# Side-chain changes in a minibinder against HypC/HupF

The surface covered by the binder on the bacterial hydrogenase assembly chaperone HypC/HupF centred on strands bearing isoleucine, phenylalanine and histidine side chains. Leucine-rich loops and a helical segment bordered this patch. The binder, a helical protein of 88 residues, faced it with helices 2, 3 and 4.

Target sequence: MCLAIPAKLIRVDEQMGTVDVDGIRRDVSLLLLQDAKIGDYLIVHAGFAIHSVDEAEALASLQLLRQMAALPEAQKP

Starting binder sequence: SPRFRRKMRRLFRILRRVIRTGGRSPRDMEEAEDLLKDMLEMFEEMGEEVSEDIEEFRRLVLKFWAVEARMKGGISEETYERLMAEAN

Structure prediction before any mutation:
């Protein structure tokens, strides 16, 4: 369905974390990105957090992905 | 564990091929995804650690993600090139 999209890290517990994407929470492994902090936006793939992105870039990416996945609400940025 | 290390070597080989070919082989994409899921389960259930190759692992998975995202129009070419450069 969707590609891995930037997700906000809202909880950290050692090498595990919880991310939030538009209200949906998922557990992720922080094994590969151990310096991630709460509030960071992360690229997550196959359950692994793999990269942190700037908040502005993350928000732009989410808007683009929503436009691509969204059906026709005529959202004009 | 030798089992884990063998899976990691196979995964690295497939990921490098996917990156080199730009994701042209759907079979390779599927196999890479399956192996990633297997390794996540091994990390979570067995508590196995990847100490020496962890950064290379992260870089390859990031490049894999970028290839897939570009193929599906989820990121711009500029973003793709930046991520690929950052992963080196």
């Amino acid at each position: 369905m969707c590609l891995a999209i930037p997700a906000k890290l809202i909880r950290v517990d050692e090498q595990m974390g919880t991310v939030d994407v538009d209200g949906i929470r998922r557990d992720v492994s922080l094994l590969l990105l151990q310096d991630a902090k709460i509030g960071d936006y992360l690229i997550v793939h196959a359950g692994f957090a793999i990269h942190s992105v700037d908040e502005a870039e993350a928000l732009a990416s989410l808007q683009l992905l929503r436009q691509m996945a969204a059906l026709p609400e005529a959202q004009k940025p | 564990s030798p089992r884990f290390r063998r899976k990691m070597r196979r995964l690295f080989r497939i990921l490098r091929r996917v990156i080199r070919t730009g994701g042209r082989s759907p079979r390779d994409m599927e196999e890479a995804e399956d192996l990633l899921k297997d390794m996540l389960e091994m990390f979570e259930e067995m508590g196995e650690e990847v100490s020496e190759d962890i950064e290379e692992f992260r870089r390859l998975v990031l490049k894999f993600w970028a290839v897939e995202a570009r193929m599906k129009g989820g990121i711009s070419e500029e973003t793709y090139e930046r991520l690929m450069a950052e992963a080196n």

All structures and outcomes described here were computed, and none was measured experimentally. Each mutant was built from and ranked against the incumbent, the best design up to that point. Target residues are always identified as such, and all others belong to the binder.

## The strand face and its borders

The predicted verdict on V61M was essentially unchanged binding. Val61 in helix 3 rested against target Ile50, and the longer methionine kept that contact while reaching target His45. Elsewhere, Leu83 met target Ile43 and Phe43 left target Phe48. The added reach brought no net advantage, and the starting design remained the incumbent.

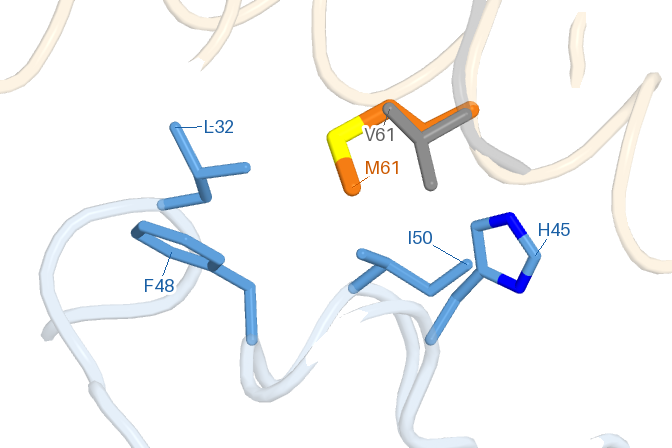
V61M is shown with the old side chain in gray, the new one in orange, and target Leu32, His45, Phe48 and Ile50 in blue. The close-ups each come from a single predicted structure, whose polar contacts are dashed; the description keeps to bonds found in a majority of the models.

With E33Q, the binder was predicted to hold the target more tightly, and this mutant became the incumbent. Glu33 in helix 2 had hydrogen-bonded to target His45, which the neutral glutamine only grazed. Arg58 gained a hydrogen bond to target His51, Phe43 shifted from target Phe48 to target Leu32, and Glu44 settled against target Phe48. Leu36 and Leu40 lost contact with target Ala46 and Gly47, respectively. The benefit may have come from this rearrangement or from removing a charge at the interface.

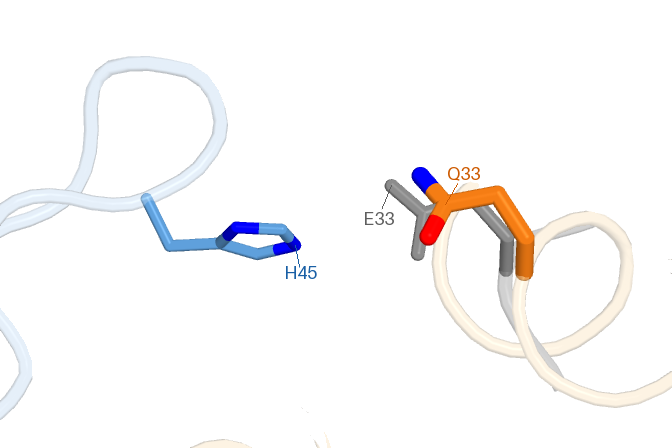
E33Q is shown beside target His45, with the old binder superimposed on the new pose.

For F43R+G73I, the computed call was far worse. Phe43 had lain against target Leu31 and Leu32, while Gly73, in the loop after helix 3, had skirted target Leu3, Leu64 and Met68. The mutant could not be placed reliably on the target. Either a charge beside the leucines or added bulk in the loop could have been responsible.

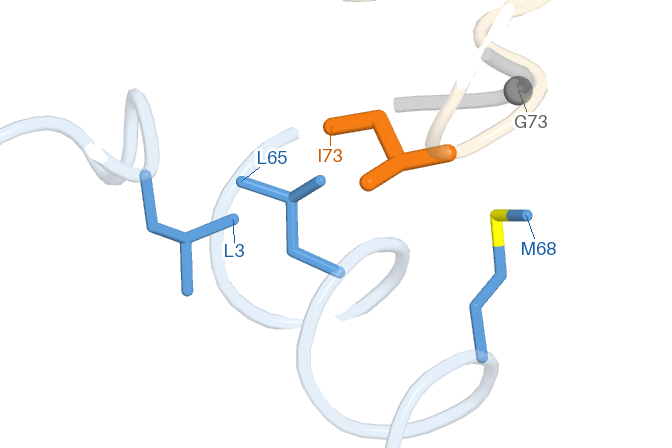
G73I is shown with target Leu3, Leu65 and Met68.

R58L was predicted to make the binder engage the target far less well. Arg58 in helix 3 had packed against target Leu32 and Ile50 and hydrogen-bonded to target His51 and the backbone of target Ile50. No dependable binding arrangement emerged with leucine. Its side chain is hydrophobic but cannot donate hydrogen bonds, suggesting that the polar tip of arginine helped position the helix.

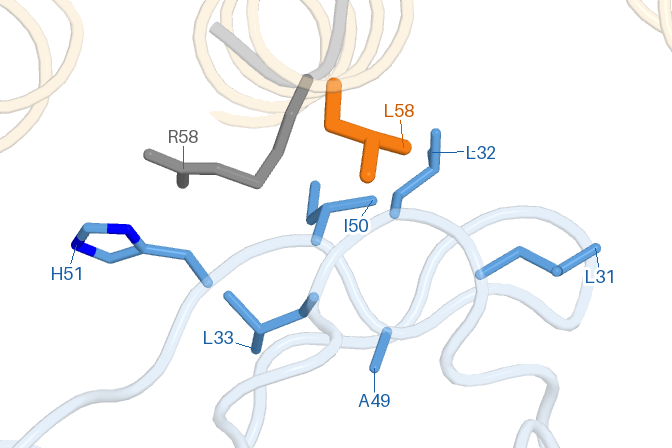
R58L is overlaid on the earlier design's pose, near target Leu32, Ile50 and His51.

The modelled affinity conferred by L40G trailed that of the incumbent by a wide margin. Leu40 had covered target Phe48, whereas the position of the glycine mutant was uncertain. Removing the side chain probably cost hydrophobic packing, and the flexibility of glycine may also have destabilized helix 2.

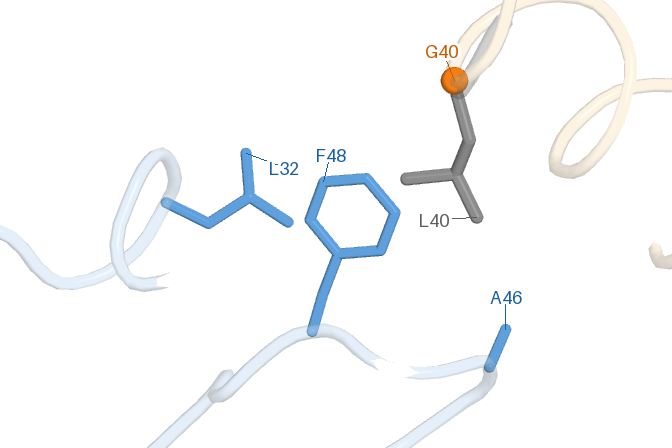
L40G is overlaid on the earlier design's pose, near target Leu32, Ala46 and Phe48.

In the model, binding after G73V moved sharply downward. Valine packed against target Leu3, Leu64 and Met68, which glycine had scarcely reached, so the contacts alone did not explain the loss. The loop may have needed a backbone conformation that glycine adopts readily and a β-branched residue does not, which would also fit the earlier mutant containing G73I.

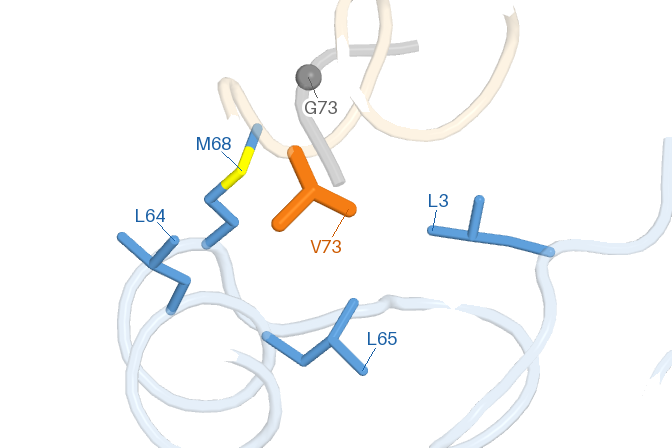
G73V is shown with target Leu3, Leu64, Leu65 and Met68.

The predicted verdict on L40Q was greatly reduced binding. Like leucine, glutamine lay against target Phe48, but the surrounding contacts shifted. Leu36 regained target Ala46, Phe43 returned from target Leu32 to target Phe48, and Glu68 hydrogen-bonded to target His45. Glu44 left target Phe48, and Arg58 lost its bond to target His51. A polar amide was probably a poor replacement for leucine against the aromatic ring.

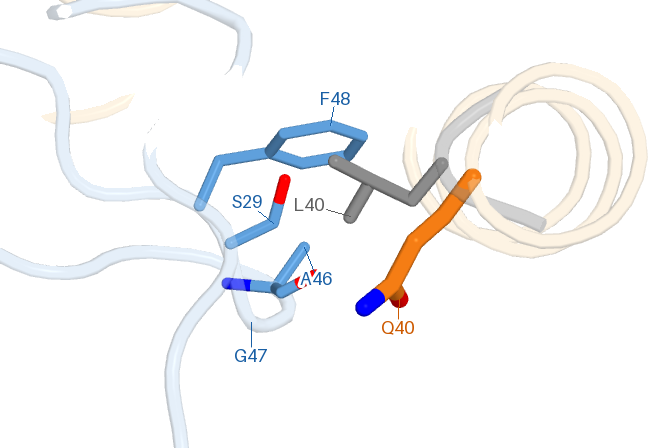
L40Q is shown with target Ser29, Ala46, Gly47 and Phe48, with the old binder superimposed on the new pose.

## Helices 2 and 3 and the adjoining loop

With L36I+G74E, the binder was expected to bind more tightly, and both changes joined E33Q in the incumbent. Leu36 in helix 2 had lacked a stable target contact, and isoleucine only brushed target His45. In the loop, Gly74 had made glancing contact with target Leu3, Leu64 and Met68, whereas glutamate packed against target Ala4 and Leu65. Lys72 lost contact with target Leu3. The new loop packing may have helped, but neither change was tested alone.

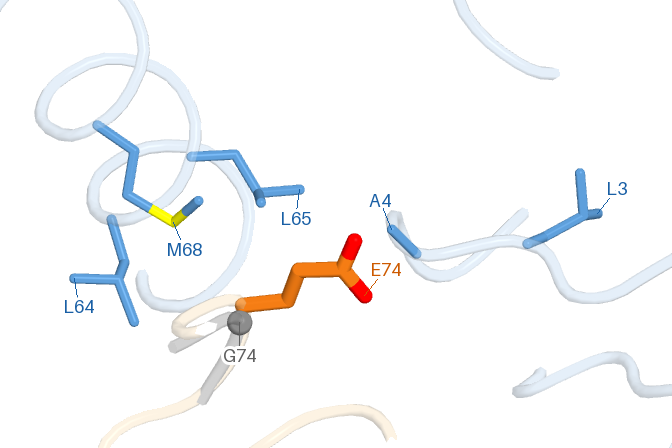
G74E is shown with target Leu3, Ala4, Leu64, Leu65 and Met68.

The computed call for L40I+E44Y was far worse. Ile40 stayed against target Phe48, but Tyr44 gave up the contact that glutamate had made with that ring and hardly reached target Leu31. Glu74 also separated from target Leu65. Altered branching at position 40 or aromatic bulk at position 44 may have spoiled the fit of helix 2.

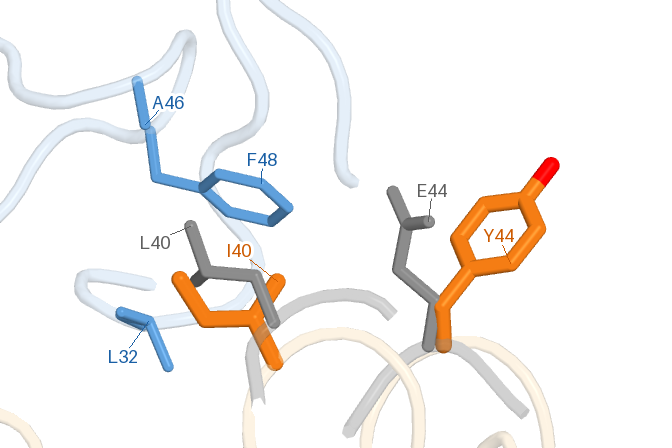
L40I+E44Y is shown with target Leu32, Ala46 and Phe48.

Q33Y+L62F was predicted to make binding much poorer. In the incumbent, Gln33 now hydrogen-bonded to target His45, and Leu62 in helix 3 sat against target Ile50 and His51. The mutant yielded no trustworthy complex. Either aromatic ring might have crowded the strand face, although their effects could not be separated.

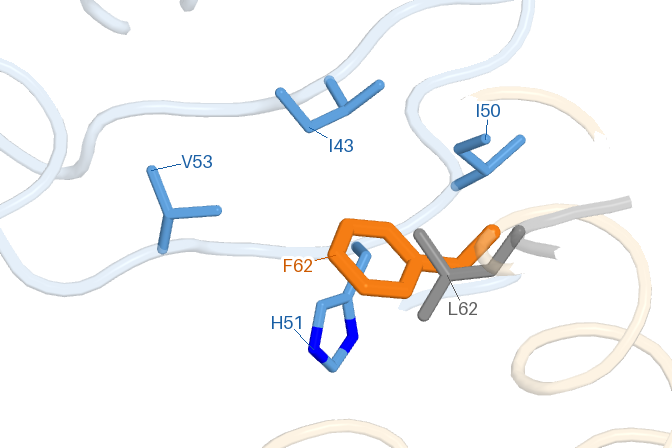
L62F is shown with target Ile43, Ile50, His51 and Val53.

The expected affinity of F43S+E44F fell far short of the incumbent's. Phe43 had covered target Leu31 and Leu32, and Glu44 had met target Phe48, but both replacements merely skimmed target Leu31. Leu62 also lost target Ile50, and Glu74 lost target Leu65. Serine was plausibly too small and polar for the leucine pair, though the ring at position 44 could also have contributed.

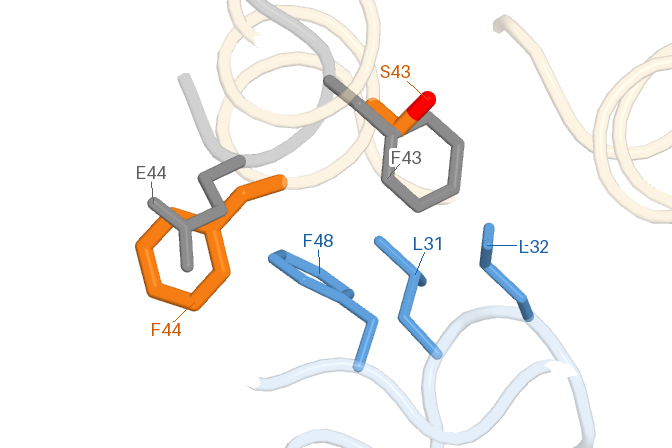
F43S+E44F is shown with target Leu31, Leu32 and Phe48.

According to the model, binding after L62Q dropped steeply. Leucine had packed against target Ile50 and His51, while the glutamine mutant had no well-defined position on the target. Because the side chains are similar in size, this single change pointed to a need for nonpolar character at position 62.

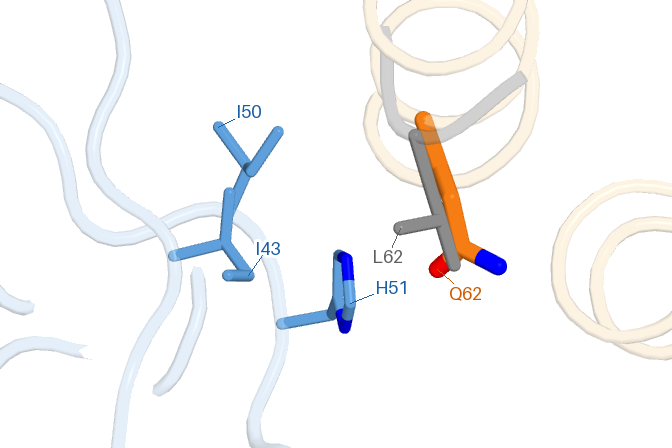
L62Q is shown with target Ile43, Ile50 and His51.

The computed verdict on F57Y was much weaker binding. Both rings at this helix 3 position contacted target Leu32, and the mutant added packing of Ile36 against target His45 and Leu40 against target Leu32. These contacts did not account for the decline. One possibility was the cost of partly burying a hydroxyl group without a hydrogen-bond partner.

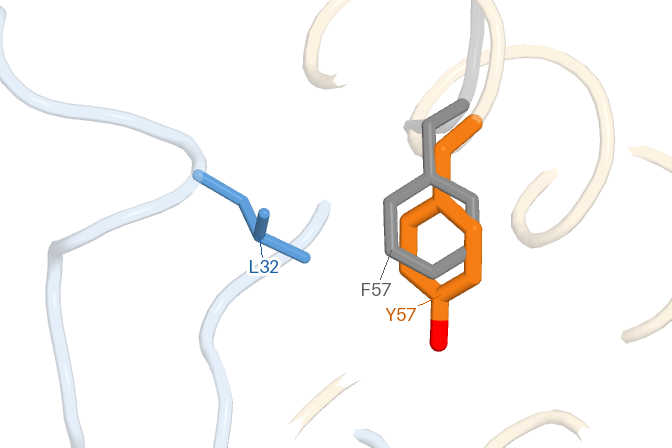
F57Y is shown beside target Leu32.

## The flanks of the interface and the strands between them

With E30R+L83I, the binder was predicted to bind more loosely. Position 30 in helix 2 made no persistent target contact as either glutamate or arginine. Leu83 in helix 4 had leaned on target Ile43, a contact that isoleucine lacked, and Glu74 lost target Leu65. Reduced packing offered an explanation, but an effect of the charge reversal could not be excluded.

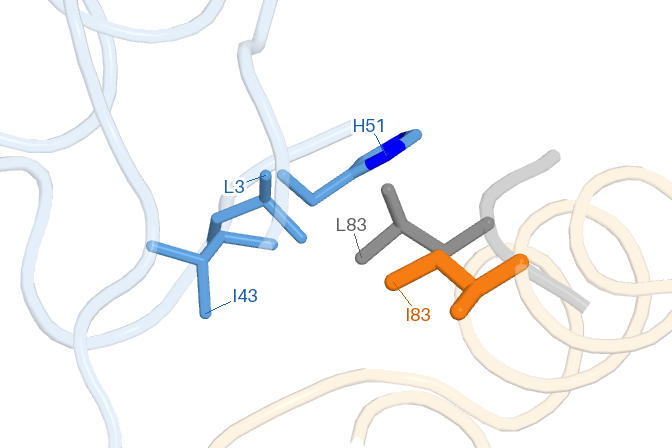
L83I is shown with target Leu3, Ile43 and His51.

For I36T+R58I, the modelled call was far worse. Ile36 had only lightly touched target His45, whereas Arg58 had supplied packing and hydrogen bonds around target Leu32, Ile50 and His51. No reliable complex was obtained. Loss of arginine was the likelier cause given the R58L result, although threonine may have contributed.

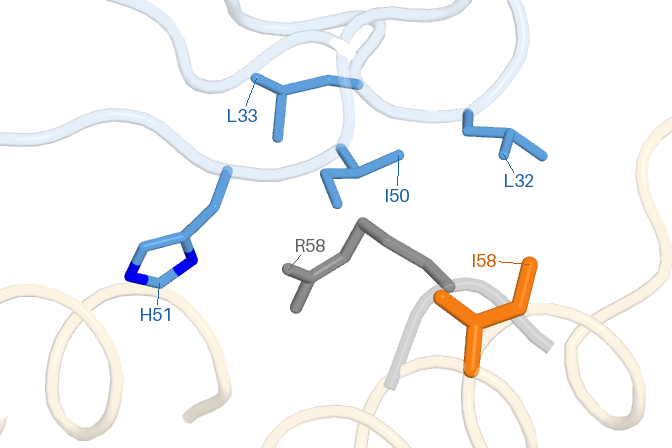
R58I is overlaid on the earlier design's pose, near target Leu32, Leu33, Ile50 and His51.

F43V was predicted to make the binder grip the target better, and it was carried into the incumbent. Valine preserved the contacts that phenylalanine had made with target Leu31 and Leu32, while Glu74 lost target Leu65. No added contact explained the gain, but a compact hydrophobic side chain may have fitted the leucine pair more comfortably. The contact with target Leu65 appeared dispensable.

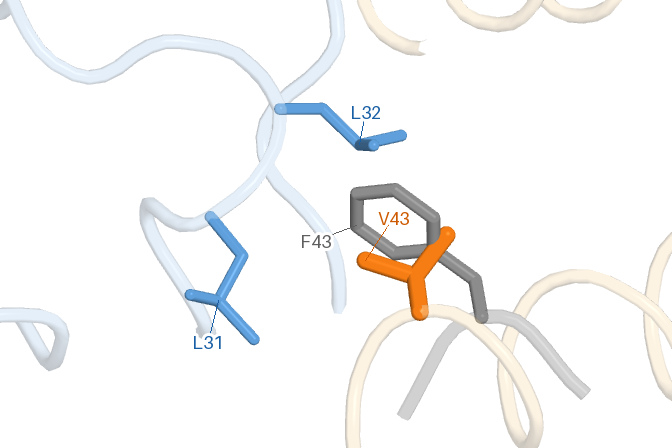
F43V is shown with target Leu31 and Leu32.

The predicted affinity conferred by E68R+R82E trailed that of the incumbent. Position 68 in helix 3 remained at the fringe of target His45. In helix 4, Arg82 had formed a salt bridge with target Glu57, and glutamate instead placed like charges together. Hydrogen bonds from Gln33 to target His45 and from Arg58 to target His51 also disappeared. Repulsion was a reasonable explanation, though R82E was not tested alone.

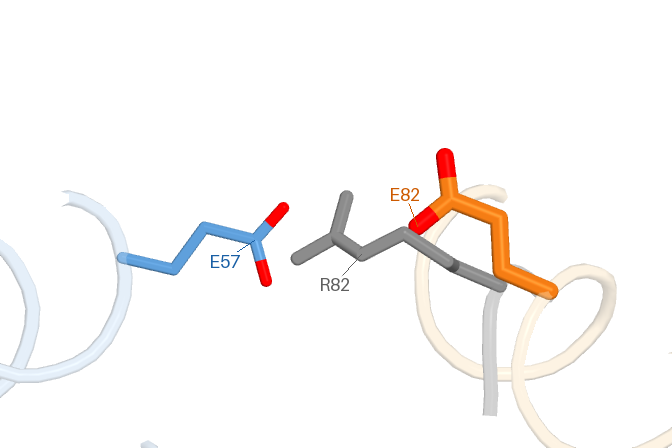
R82E is shown beside target Glu57.

In the model, binding after E74D moved neither up nor down appreciably, and the incumbent kept Glu74. The shorter aspartate lost the contact with target Ala4 and found no steady replacement, while Leu40 gained target Leu32. Packing by this loop side chain therefore seemed either minor or readily compensated.

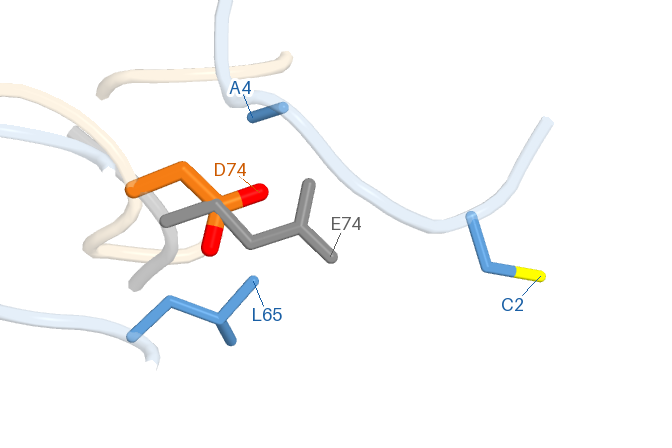
E74D is shown with target Cys2, Ala4 and Leu65.

The predicted verdict on L62V+R82K was about the same binding, so the incumbent stood. Valine retained the packing of leucine against target Ile50 and His51. Lysine preserved the salt bridge with target Glu57 and also lay against that residue. Leu40 gained target Leu32, while Glu86 ceased packing against target His51. The pair was probably tolerated because each change conserved the chemistry of its position.

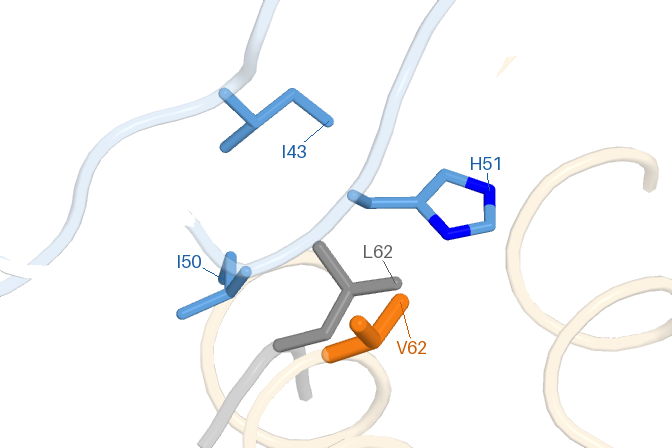
L62V is shown with target Ile43, Ile50 and His51.

## The interface as a whole

The best design overall carried E33Q+L36I+F43V+G74E. It was predicted to bind far better than the starting design, and its interface was modelled with confidence.

Final binder sequence: SPRFRRKMRRLFRILRRVIRTGGRSPRDMEEAQDLIKDMLEMVEEMGEEVSEDIEEFRRLVLKFWAVEARMKGEISEETYERLMAEAN

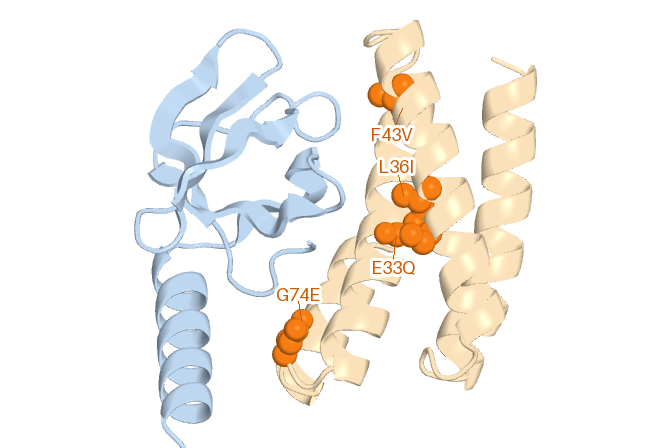
The final complex is shown with the target in pale blue, the binder in pale orange, and side chains that differ from the start as orange spheres.

The predictions favored a hydrophobic binding face with closely fitted side chains: Leu40 against target Phe48, a compact valine at position 43 against target Leu31 and Leu32, Phe57 against target Leu32, and an aliphatic residue at position 62 against target Ile50 and His51. Position 61 accepted valine or methionine. Ile54, Phe64 and Trp65 also lined this face but were never varied.

Around it, the predictions favored Arg58 hydrogen-bonding to the target strand and neutral glutamine over glutamate at position 33. Paired changes gave less direct support to a positive residue at position 82 opposite target Glu57, and to Leu83 against target Ile43. Either acidic residue served at position 74.

The changes predicted to be worth avoiding were glycine or glutamine at position 40, tyrosine at 57, aliphatic residues at 58, glutamine at 62 and β-branched residues in place of Gly73. Aromatic residues at positions 33, 44 and 62 also accompanied large predicted losses, although each was tested only alongside another change.